The binder covers a patch of helices and adjoining loops on a response regulator receiver protein from Geobacteraceae, where hydrophobic side chains lie among polar ones.

Target sequence: MKKQRILVIDDDQTITTLLEGILEWAGFEVCLAGNAAEANKYIWDGVKPALIILDVMMPFLSGEKVAEIYKSNEATRDIPILYASAKSEGELQALVELTGACGYLQKPFGASRVVAAVRKILG

Starting nanobody: QLQLVESGGGLVQAGGSMRLSCAASGTITPYLMGWHRQAPGKQRELVAKIEDGRTDYDDSVKGRFTISRDNTKNTVYLQMNSLKVEDTAVYYCAAARWSYGIKEYWGQGTQVTVSS

This is the structural model for those sequences.
């Protein structure tokens, strides 16, 4: 049985650990990266993820910039992106519309909100 | 593949100035360049970044620090004025580009110590 793979890109280990636990419990395979450069091996060097959960507030390359880069490249543009951020809902909705992401999770979030958002995108 | 080497750190009195340099092993023209710092027991934080002449600074350093780049010398600078004890940290140079995946390069860091 092939589990769908979710890539989490977030520089906060508390967040990545939390998401890993929630999503593994829900039956997904999870890959973690602390920044976009670490994520390369899960995107270009192997089987692509079915979904990227992407932190917006990263210190060097922001999630918005990373999303723009992924959407501009034929190899990655079809991978759904779900933002995870403490930004306001208005700001997050604007980012979703601007970058073509599938949605957002506003921090702080609990397990049920995470699983519901992911299943809405992946089924 | 791009190597970054920081220099210019050391001990300085509060209120003083210091300039950090970051020498790259190759052209920096296509890169977003930045400076980060990490104080003991704290998370690494962005200090300043520069892309295509646009600069961005952490609020704690605005008006005191200036990032600049010299593409002909493949060097990035951080001019630090009006230094405070709170600026004590290891300072890291960073570079990013994304033509074949997103790539980030980091230097080894240079210590800046501000004494009162």
């Amino acid at each position: 049985m092939k589990k769908q793979r979710i890539l989490v890109i977030d520089d906060d280990q508390t967040i990545t650990t939390l998401l890993e636990g929630i999503l593994e419990w829900a039956g997904f395979e999870v890959c973690l990266a602390g920044n976009a450069a670490e994520a390369n091996k899960y995107i270009w060097d192997g089987v692509k993820p079915a979904l990227i959960i992407l932190d917006v507030m990263m210190p060097f390359l922001s999630g918005e910039k990373v999303a723009e880069i992924y959407k501009s490249n034929e190899a990655t543009r079809d991978i759904p992106i779900l933002y995870a951020s403490a930004k306001s809902e208005g700001e997050l909705q604007a980012l979703v519309e601007l970058t073509g992401a599938c949605g957002y999770l506003q921090k702080p979030f609990g397990a049920s909100r995470v699983v519901a958002a992911v299943r809405k995108i992946l089924g | 593949q791009l190597q970054l080497v920081e220099s210019g750190g050391g001990l300085v009195q509060a209120g003083g100035s210091m300039r950090l340099s970051c020498a790259a092993s190759g052209t920096i023209t296509p890169y977003l360049m930045g400076w980060h710092r990490q104080a003991p027991g704290k998370q690494r934080e962005l200090v300043a970044k520069i892309e295509d002449g646009r600069t961005d600074y952490d609020d704690s350093v605005k008006g005191r620090f200036t990032i600049s780049r010299d593409n002909t010398k493949n060097t990035v600078y951080l001019q630090m004025n009006s230094l405070k004890v709170e600026d004590t940290a290891v300072y890291y140079c960073a570079a990013a580009r994304w033509s074949y995946g997103i790539k980030e390069y980091w230097g080894q860091g240079t210590q800046v110590t501000v004494s009162s």

Numbering is sequential along each chain, not by an antibody scheme. Every structure here is modelled, and every effect on binding is calculated rather than measured.

## Trial 1

What happens on changing binder alanine 94 to histidine and tryptophan 98 to tyrosine?

The variant is predicted to bind far more weakly than the start, which remains the running best. Originally, Ala94 rests against target Phe60, and Trp98 against target Leu61, Lys65 and Ile69. Histidine may crowd Phe60, but the variant cannot be placed reliably.

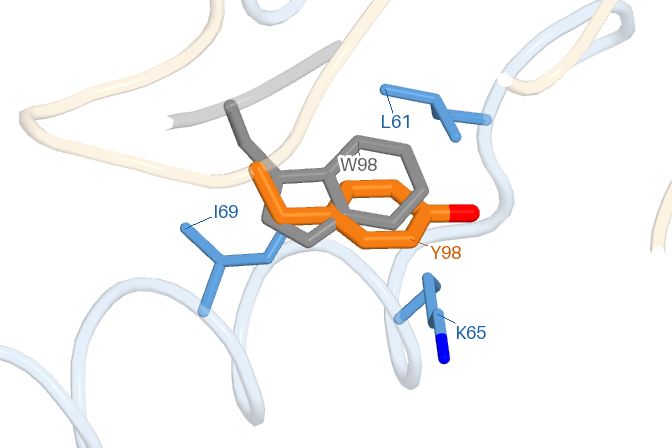
Tryptophan 98 to tyrosine beside target Leu61, Lys65 and Ile69, with the old side chain gray, the new orange and target residues blue. Only one of the repeated predictions is pictured each time, with dashes for its possible hydrogen bonds; the text goes by what most predictions agree on, which may be fewer bonds.

## Trial 2

How does the binder fare with tryptophan 98 to valine, isoleucine 102 to histidine and glutamate 104 to tryptophan?

It is predicted to bind much more weakly. Ile102 normally nestles among target Ala36, Val66, Ile69 and Tyr70, a hydrophobic cluster that may suit polar histidine poorly. The new contacts are uncertain, so no single substitution can be blamed.

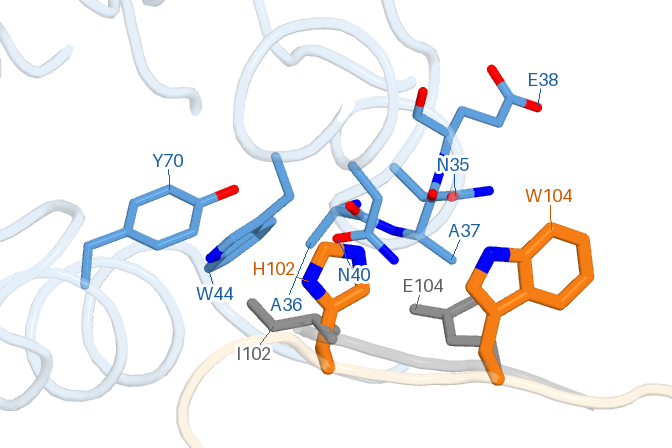
Isoleucine 102 to histidine and glutamate 104 to tryptophan, overlaid on the earlier pose near target Ala36, Ala37 and Tyr70.

## Trial 3

What follows from tryptophan 98 to tyrosine, isoleucine 102 to alanine and lysine 103 to glycine?

Predicted binding is far weaker, with no dependable pose. Lys103 only grazes target Asn40, so shrinking the well-packed residues 98 and 102 seems the likelier cause, though glycine could also loosen the binder's CDR3 loop.

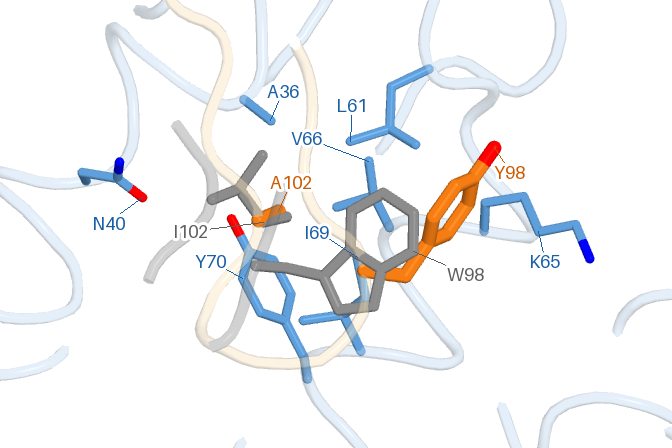
Isoleucine 102 to alanine and tryptophan 98 to tyrosine near target Ala36, Leu61 and Ile69.

## Trial 4

What about tryptophan 98 to phenylalanine with isoleucine 102 to threonine?

This design is predicted to bind far more weakly. Both original residues lie against target Ile69. A smaller ring and a polar hydroxyl plausibly cover that surface less well, although the variant's placement is unresolved.

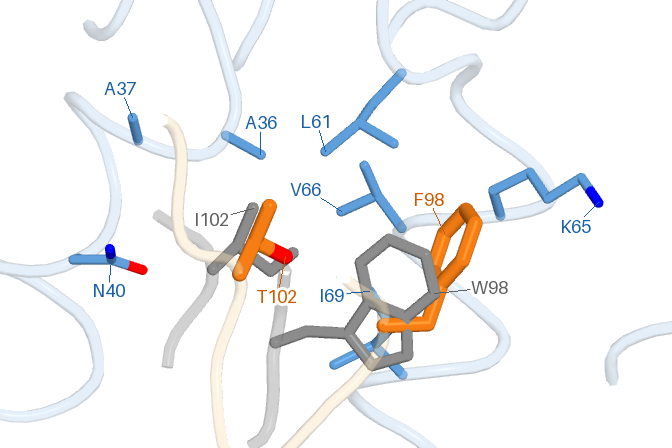
Isoleucine 102 to threonine and tryptophan 98 to phenylalanine near target Leu61, Val66 and Ile69.

## Trial 5

How do alanine 96 to valine, tryptophan 98 to valine and glutamate 104 to tryptophan affect binding?

Together they are predicted to weaken it greatly. Ala96 sits against target Phe60 and Leu61, and Glu104 against target Ala37 and Phe60. Larger residues may not fit there, while valine at 98 gives up a broad ring. No trustworthy pose separates these explanations.

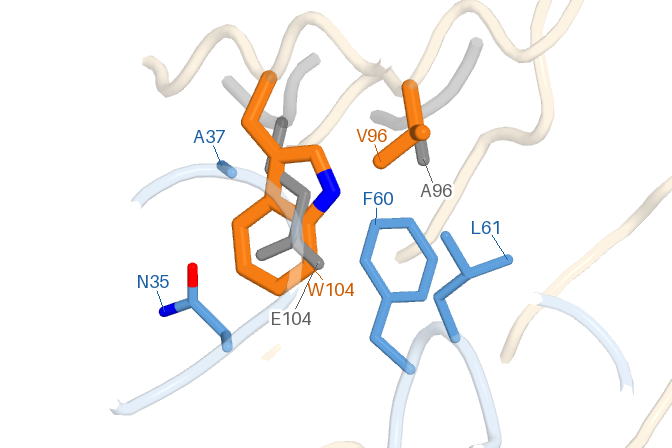
Glutamate 104 to tryptophan and alanine 96 to valine near target Ala37, Phe60 and Leu61.

## Trial 6

What comes of tyrosine 100 to serine and glycine 101 to alanine?

The design is predicted to bind more tightly and becomes the running best. Tyr100 has no lasting contact, whereas Ser100 brushes target Trp44 and Asn73. Gly101 only skims target Asn40 and Trp44, but Ala101 packs against the Trp44 ring. That added methyl plausibly helps, though serine may contribute too.

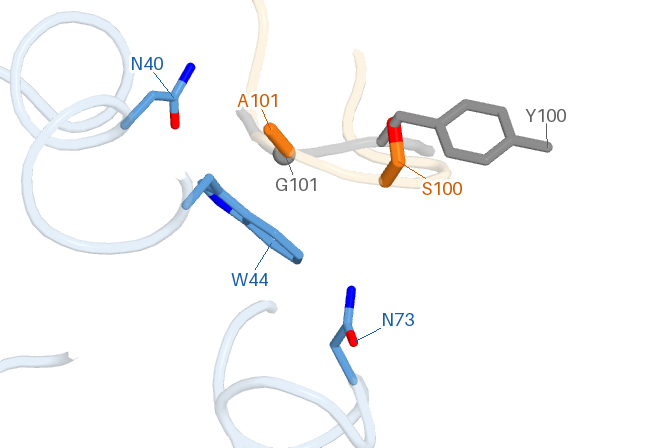
Glycine 101 to alanine and tyrosine 100 to serine near target Asn40, Trp44 and Asn73.

## Trial 7

How does this running best respond to tryptophan 98 to tyrosine and isoleucine 102 to serine?

Much weaker binding is predicted, and the pose becomes uncertain. Serine could in principle keep Ile102's backbone hydrogen bond to target Asn40, but is probably too small and polar to replace its hydrophobic packing.

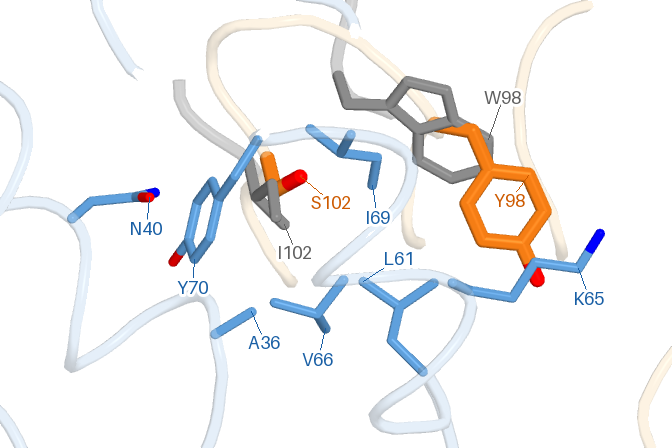
Isoleucine 102 to serine and tryptophan 98 to tyrosine near target Asn40, Ile69 and Tyr70.

## Trial 8

What is the effect of leucine 32 to isoleucine with isoleucine 102 to alanine?

The binder is predicted to bind far more weakly and cannot be positioned with confidence. Leu32 ordinarily leans on target Phe60, and isoleucine only rearranges its branching. Trimming Ile102 is the more drastic change and the likelier cause.

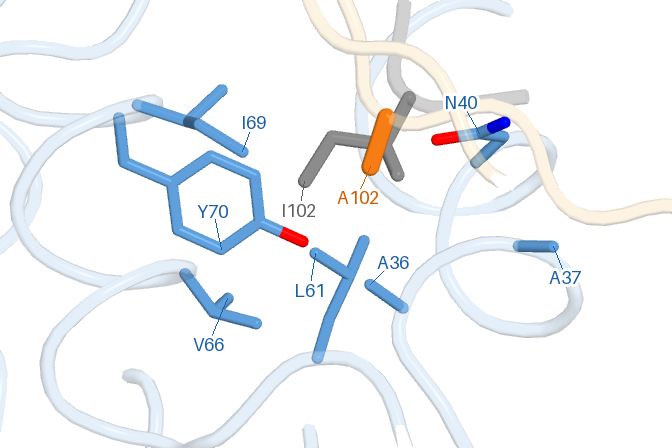
Isoleucine 102 to alanine near target Ala36, Val66, Ile69 and Tyr70.

## Trial 9

Where do leucine 32 to isoleucine, tryptophan 98 to tyrosine and lysine 103 to arginine lead?

The variant is predicted to bind more weakly. Ile32 still meets target Phe60, and neither residue at 103 holds a contact. Tyr98 keeps target Lys65 and Ile69 and adds a hydrogen bond to Lys65, but loses its packing against Leu61. An extra hydrogen bond does not guarantee a gain.

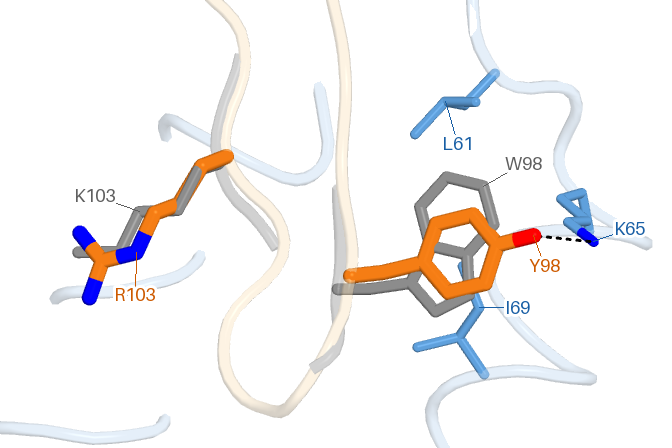
Tryptophan 98 to tyrosine and lysine 103 to arginine, with target Leu61, Lys65 and Ile69.

## Trial 10

What results from alanine 95 to lysine, alanine 101 to threonine and glutamate 104 to glycine?

Predicted binding weakens sharply, leaving no reliable pose. Glycine removes the side chain lying on target Ala37 and Phe60, and threonine may fit poorly against target Trp44. Lysine adds bulk and charge where Ala95 just reaches Phe60. Any of these could matter.

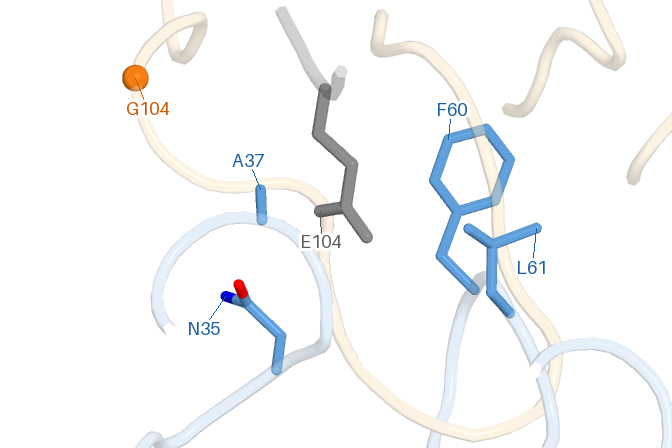
Glutamate 104 to glycine, overlaid on the earlier pose near target Ala37, Phe60 and Leu61.

## Trial 11

How does leucine 32 to isoleucine combine with alanine 101 to glycine?

The design is predicted to bind much more weakly. Ile32 retains target Phe60, while Gly101 only brushes target Asn40 and Trp44. Elsewhere, binder His36 gains target Pro59, and binder Trp98 trades target Lys65 for Trp44 and Tyr70. The result fits a useful role for the methyl at 101 without isolating it.

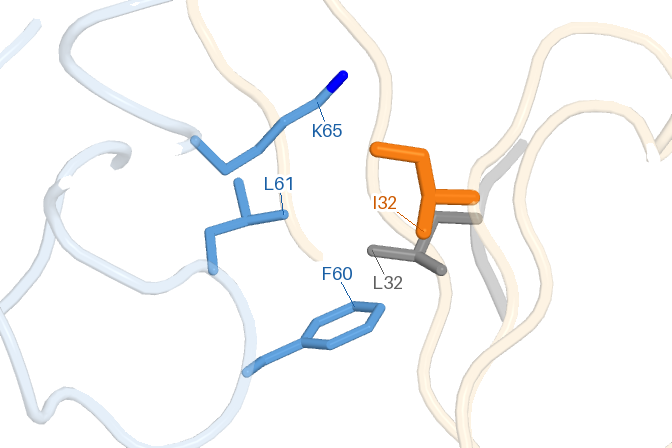
Leucine 32 to isoleucine near target Phe60, Leu61 and Lys65.

## Trial 12

What happens with tyrosine 31 to aspartate, glycine 34 to glutamine and tryptophan 98 to tyrosine?

This variant is predicted to bind more tightly, and all three substitutions enter the running best. Gln34 packs against target Phe60, which glycine hardly reaches, while binder Leu32 and His36 lose their packing there. Tyr98 keeps only target Ile69, and position 31 has no stable contact either way. Glutamine's reach may explain the gain, but it is not tested alone.

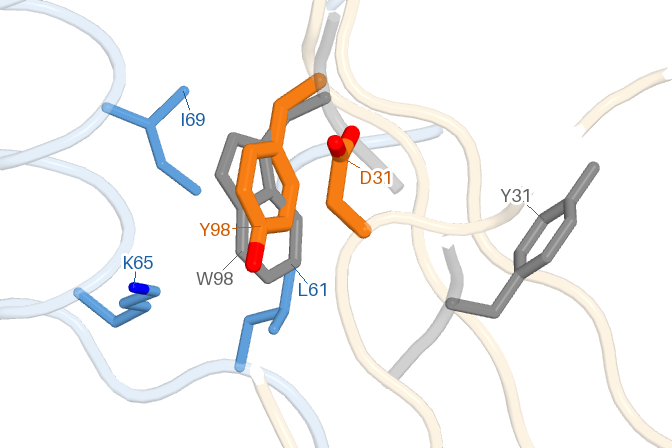
Tryptophan 98 to tyrosine and tyrosine 31 to aspartate, with target Leu61, Lys65 and Ile69.

## Trial 13

What about leucine 32 to isoleucine, lysine 103 to arginine and tyrosine 105 to tryptophan?

Tighter binding is predicted, making this the running best. Position 32 shifts its faint contacts from target Phe60 and Leu61 to Leu61 and Lys65. Positions 103 and 105 still just graze target Asn40 and Phe60, respectively. These contacts do not explain the improvement.

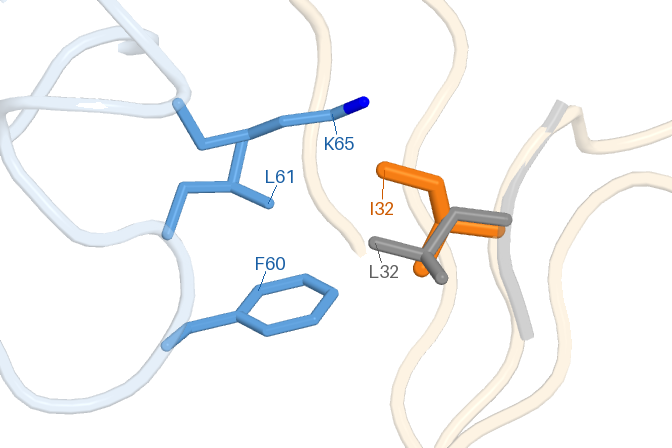
Leucine 32 to isoleucine beside target Phe60, Leu61 and Lys65.

## Trial 14

How does the binder fare with alanine 95 to glutamate, alanine 96 to glycine and alanine 101 to proline?

It is predicted to bind far more weakly. Gly96 gives up alanine's packing against target Phe60 and Leu61, while position 95 still skims Phe60 and Pro101 keeps target Asn40 and Trp44. Binder Ile32 gains packing against Phe60, Gln34 a hydrogen bond to its backbone, and Tyr98 contact with target Lys65, but binder Glu104 loses Leu61. The missing methyl at 96, or strain from the other substitutions, may outweigh those gains.

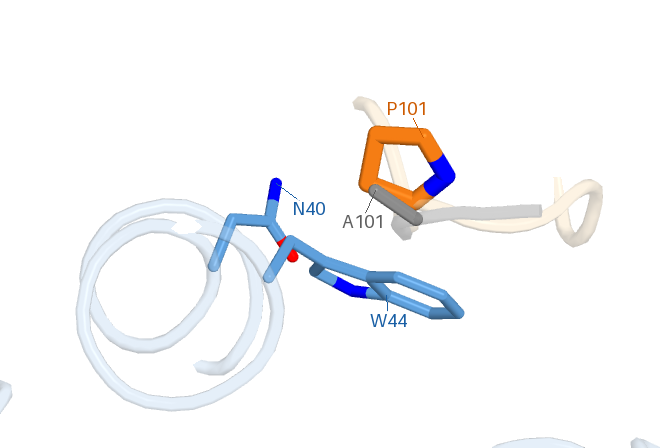
Alanine 101 to proline near target Asn40 and Trp44.

## Trial 15

What follows from glutamine 34 to glycine, alanine 96 to leucine and isoleucine 102 to alanine?

Predicted binding is much weaker. Ala102 keeps target Ala36 and the backbone bond to Asn40 but loses Ile69 and Tyr70. Gly34 scarcely reaches target Phe60, while Leu96 retains Phe60 and Leu61.

Binder Ile32 and His36 settle onto Phe60, and binder Leu46 onto target Pro59. However, binder Glu51 loses its salt bridge to target Lys65, Ala101 its packing against Asn40, and Glu104 its packing against Phe60. The shortened side chains probably cost more than this rearrangement recovers.

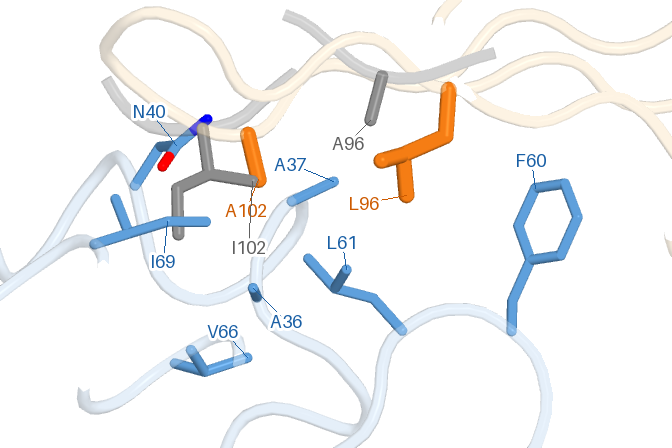
Isoleucine 102 to alanine and alanine 96 to leucine near target Ala36, Phe60 and Ile69.

## Trial 16

What is the effect of tyrosine 98 to methionine with glutamate 104 to serine?

The variant is predicted to bind far more weakly, so the running best stands. Met98 keeps target Ile69 and adds Lys65, whereas Ser104 keeps target Phe60 but loses Ala37 and Leu61. Glutamate's length may therefore matter, although losing the ring at 98 could also hurt.

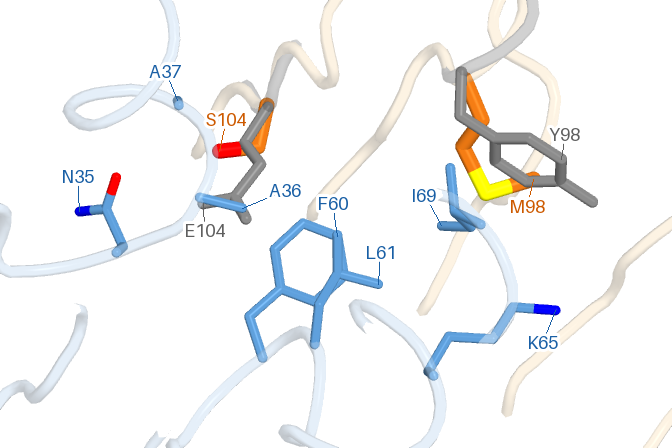
Glutamate 104 to serine and tyrosine 98 to methionine near target Ala37, Phe60, Lys65 and Ile69.

## The overall best

The design from trial 13, carrying the substitutions of trials 6, 12 and 13, is predicted to bind far more tightly than the start, with a confidently modelled interface.

Final sequence: QLQLVESGGGLVQAGGSMRLSCAASGTITPDIMQWHRQAPGKQRELVAKIEDGRTDYDDSVKGRFTISRDNTKNTVYLQMNSLKVEDTAVYYCAAARYSSAIREWWGQGTQVTVSS

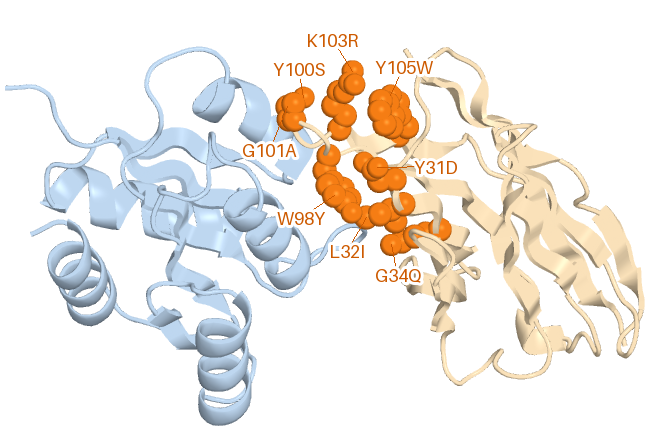
The final complex, with the target pale blue, the binder pale orange and side chains that differ from the start as orange spheres.

## What this target wants

The predictions favor close packing around target Phe60, supplied by binder Gln34, Ala94, Ala96, Glu104 and Trp106. Small side chains appear to suit 94 and 96, and longer ones 34 and 104. Along the target's helices, they favor hydrophobic Ile102 against Ala36, Ile69 and Tyr70, with its backbone bonded to Asn40. Binder Ala101 against target Trp44, an aromatic residue at 98 over target Ile69, and acidic Glu51 paired with target Lys65 complete the interface.

Because substitutions come in groups, these individual preferences remain inferences. The predictions argue against making 102 smaller or polar, reducing 96 or 101 to glycine, enlarging 94 or 96, and replacing Glu104 with a very short or bulky residue.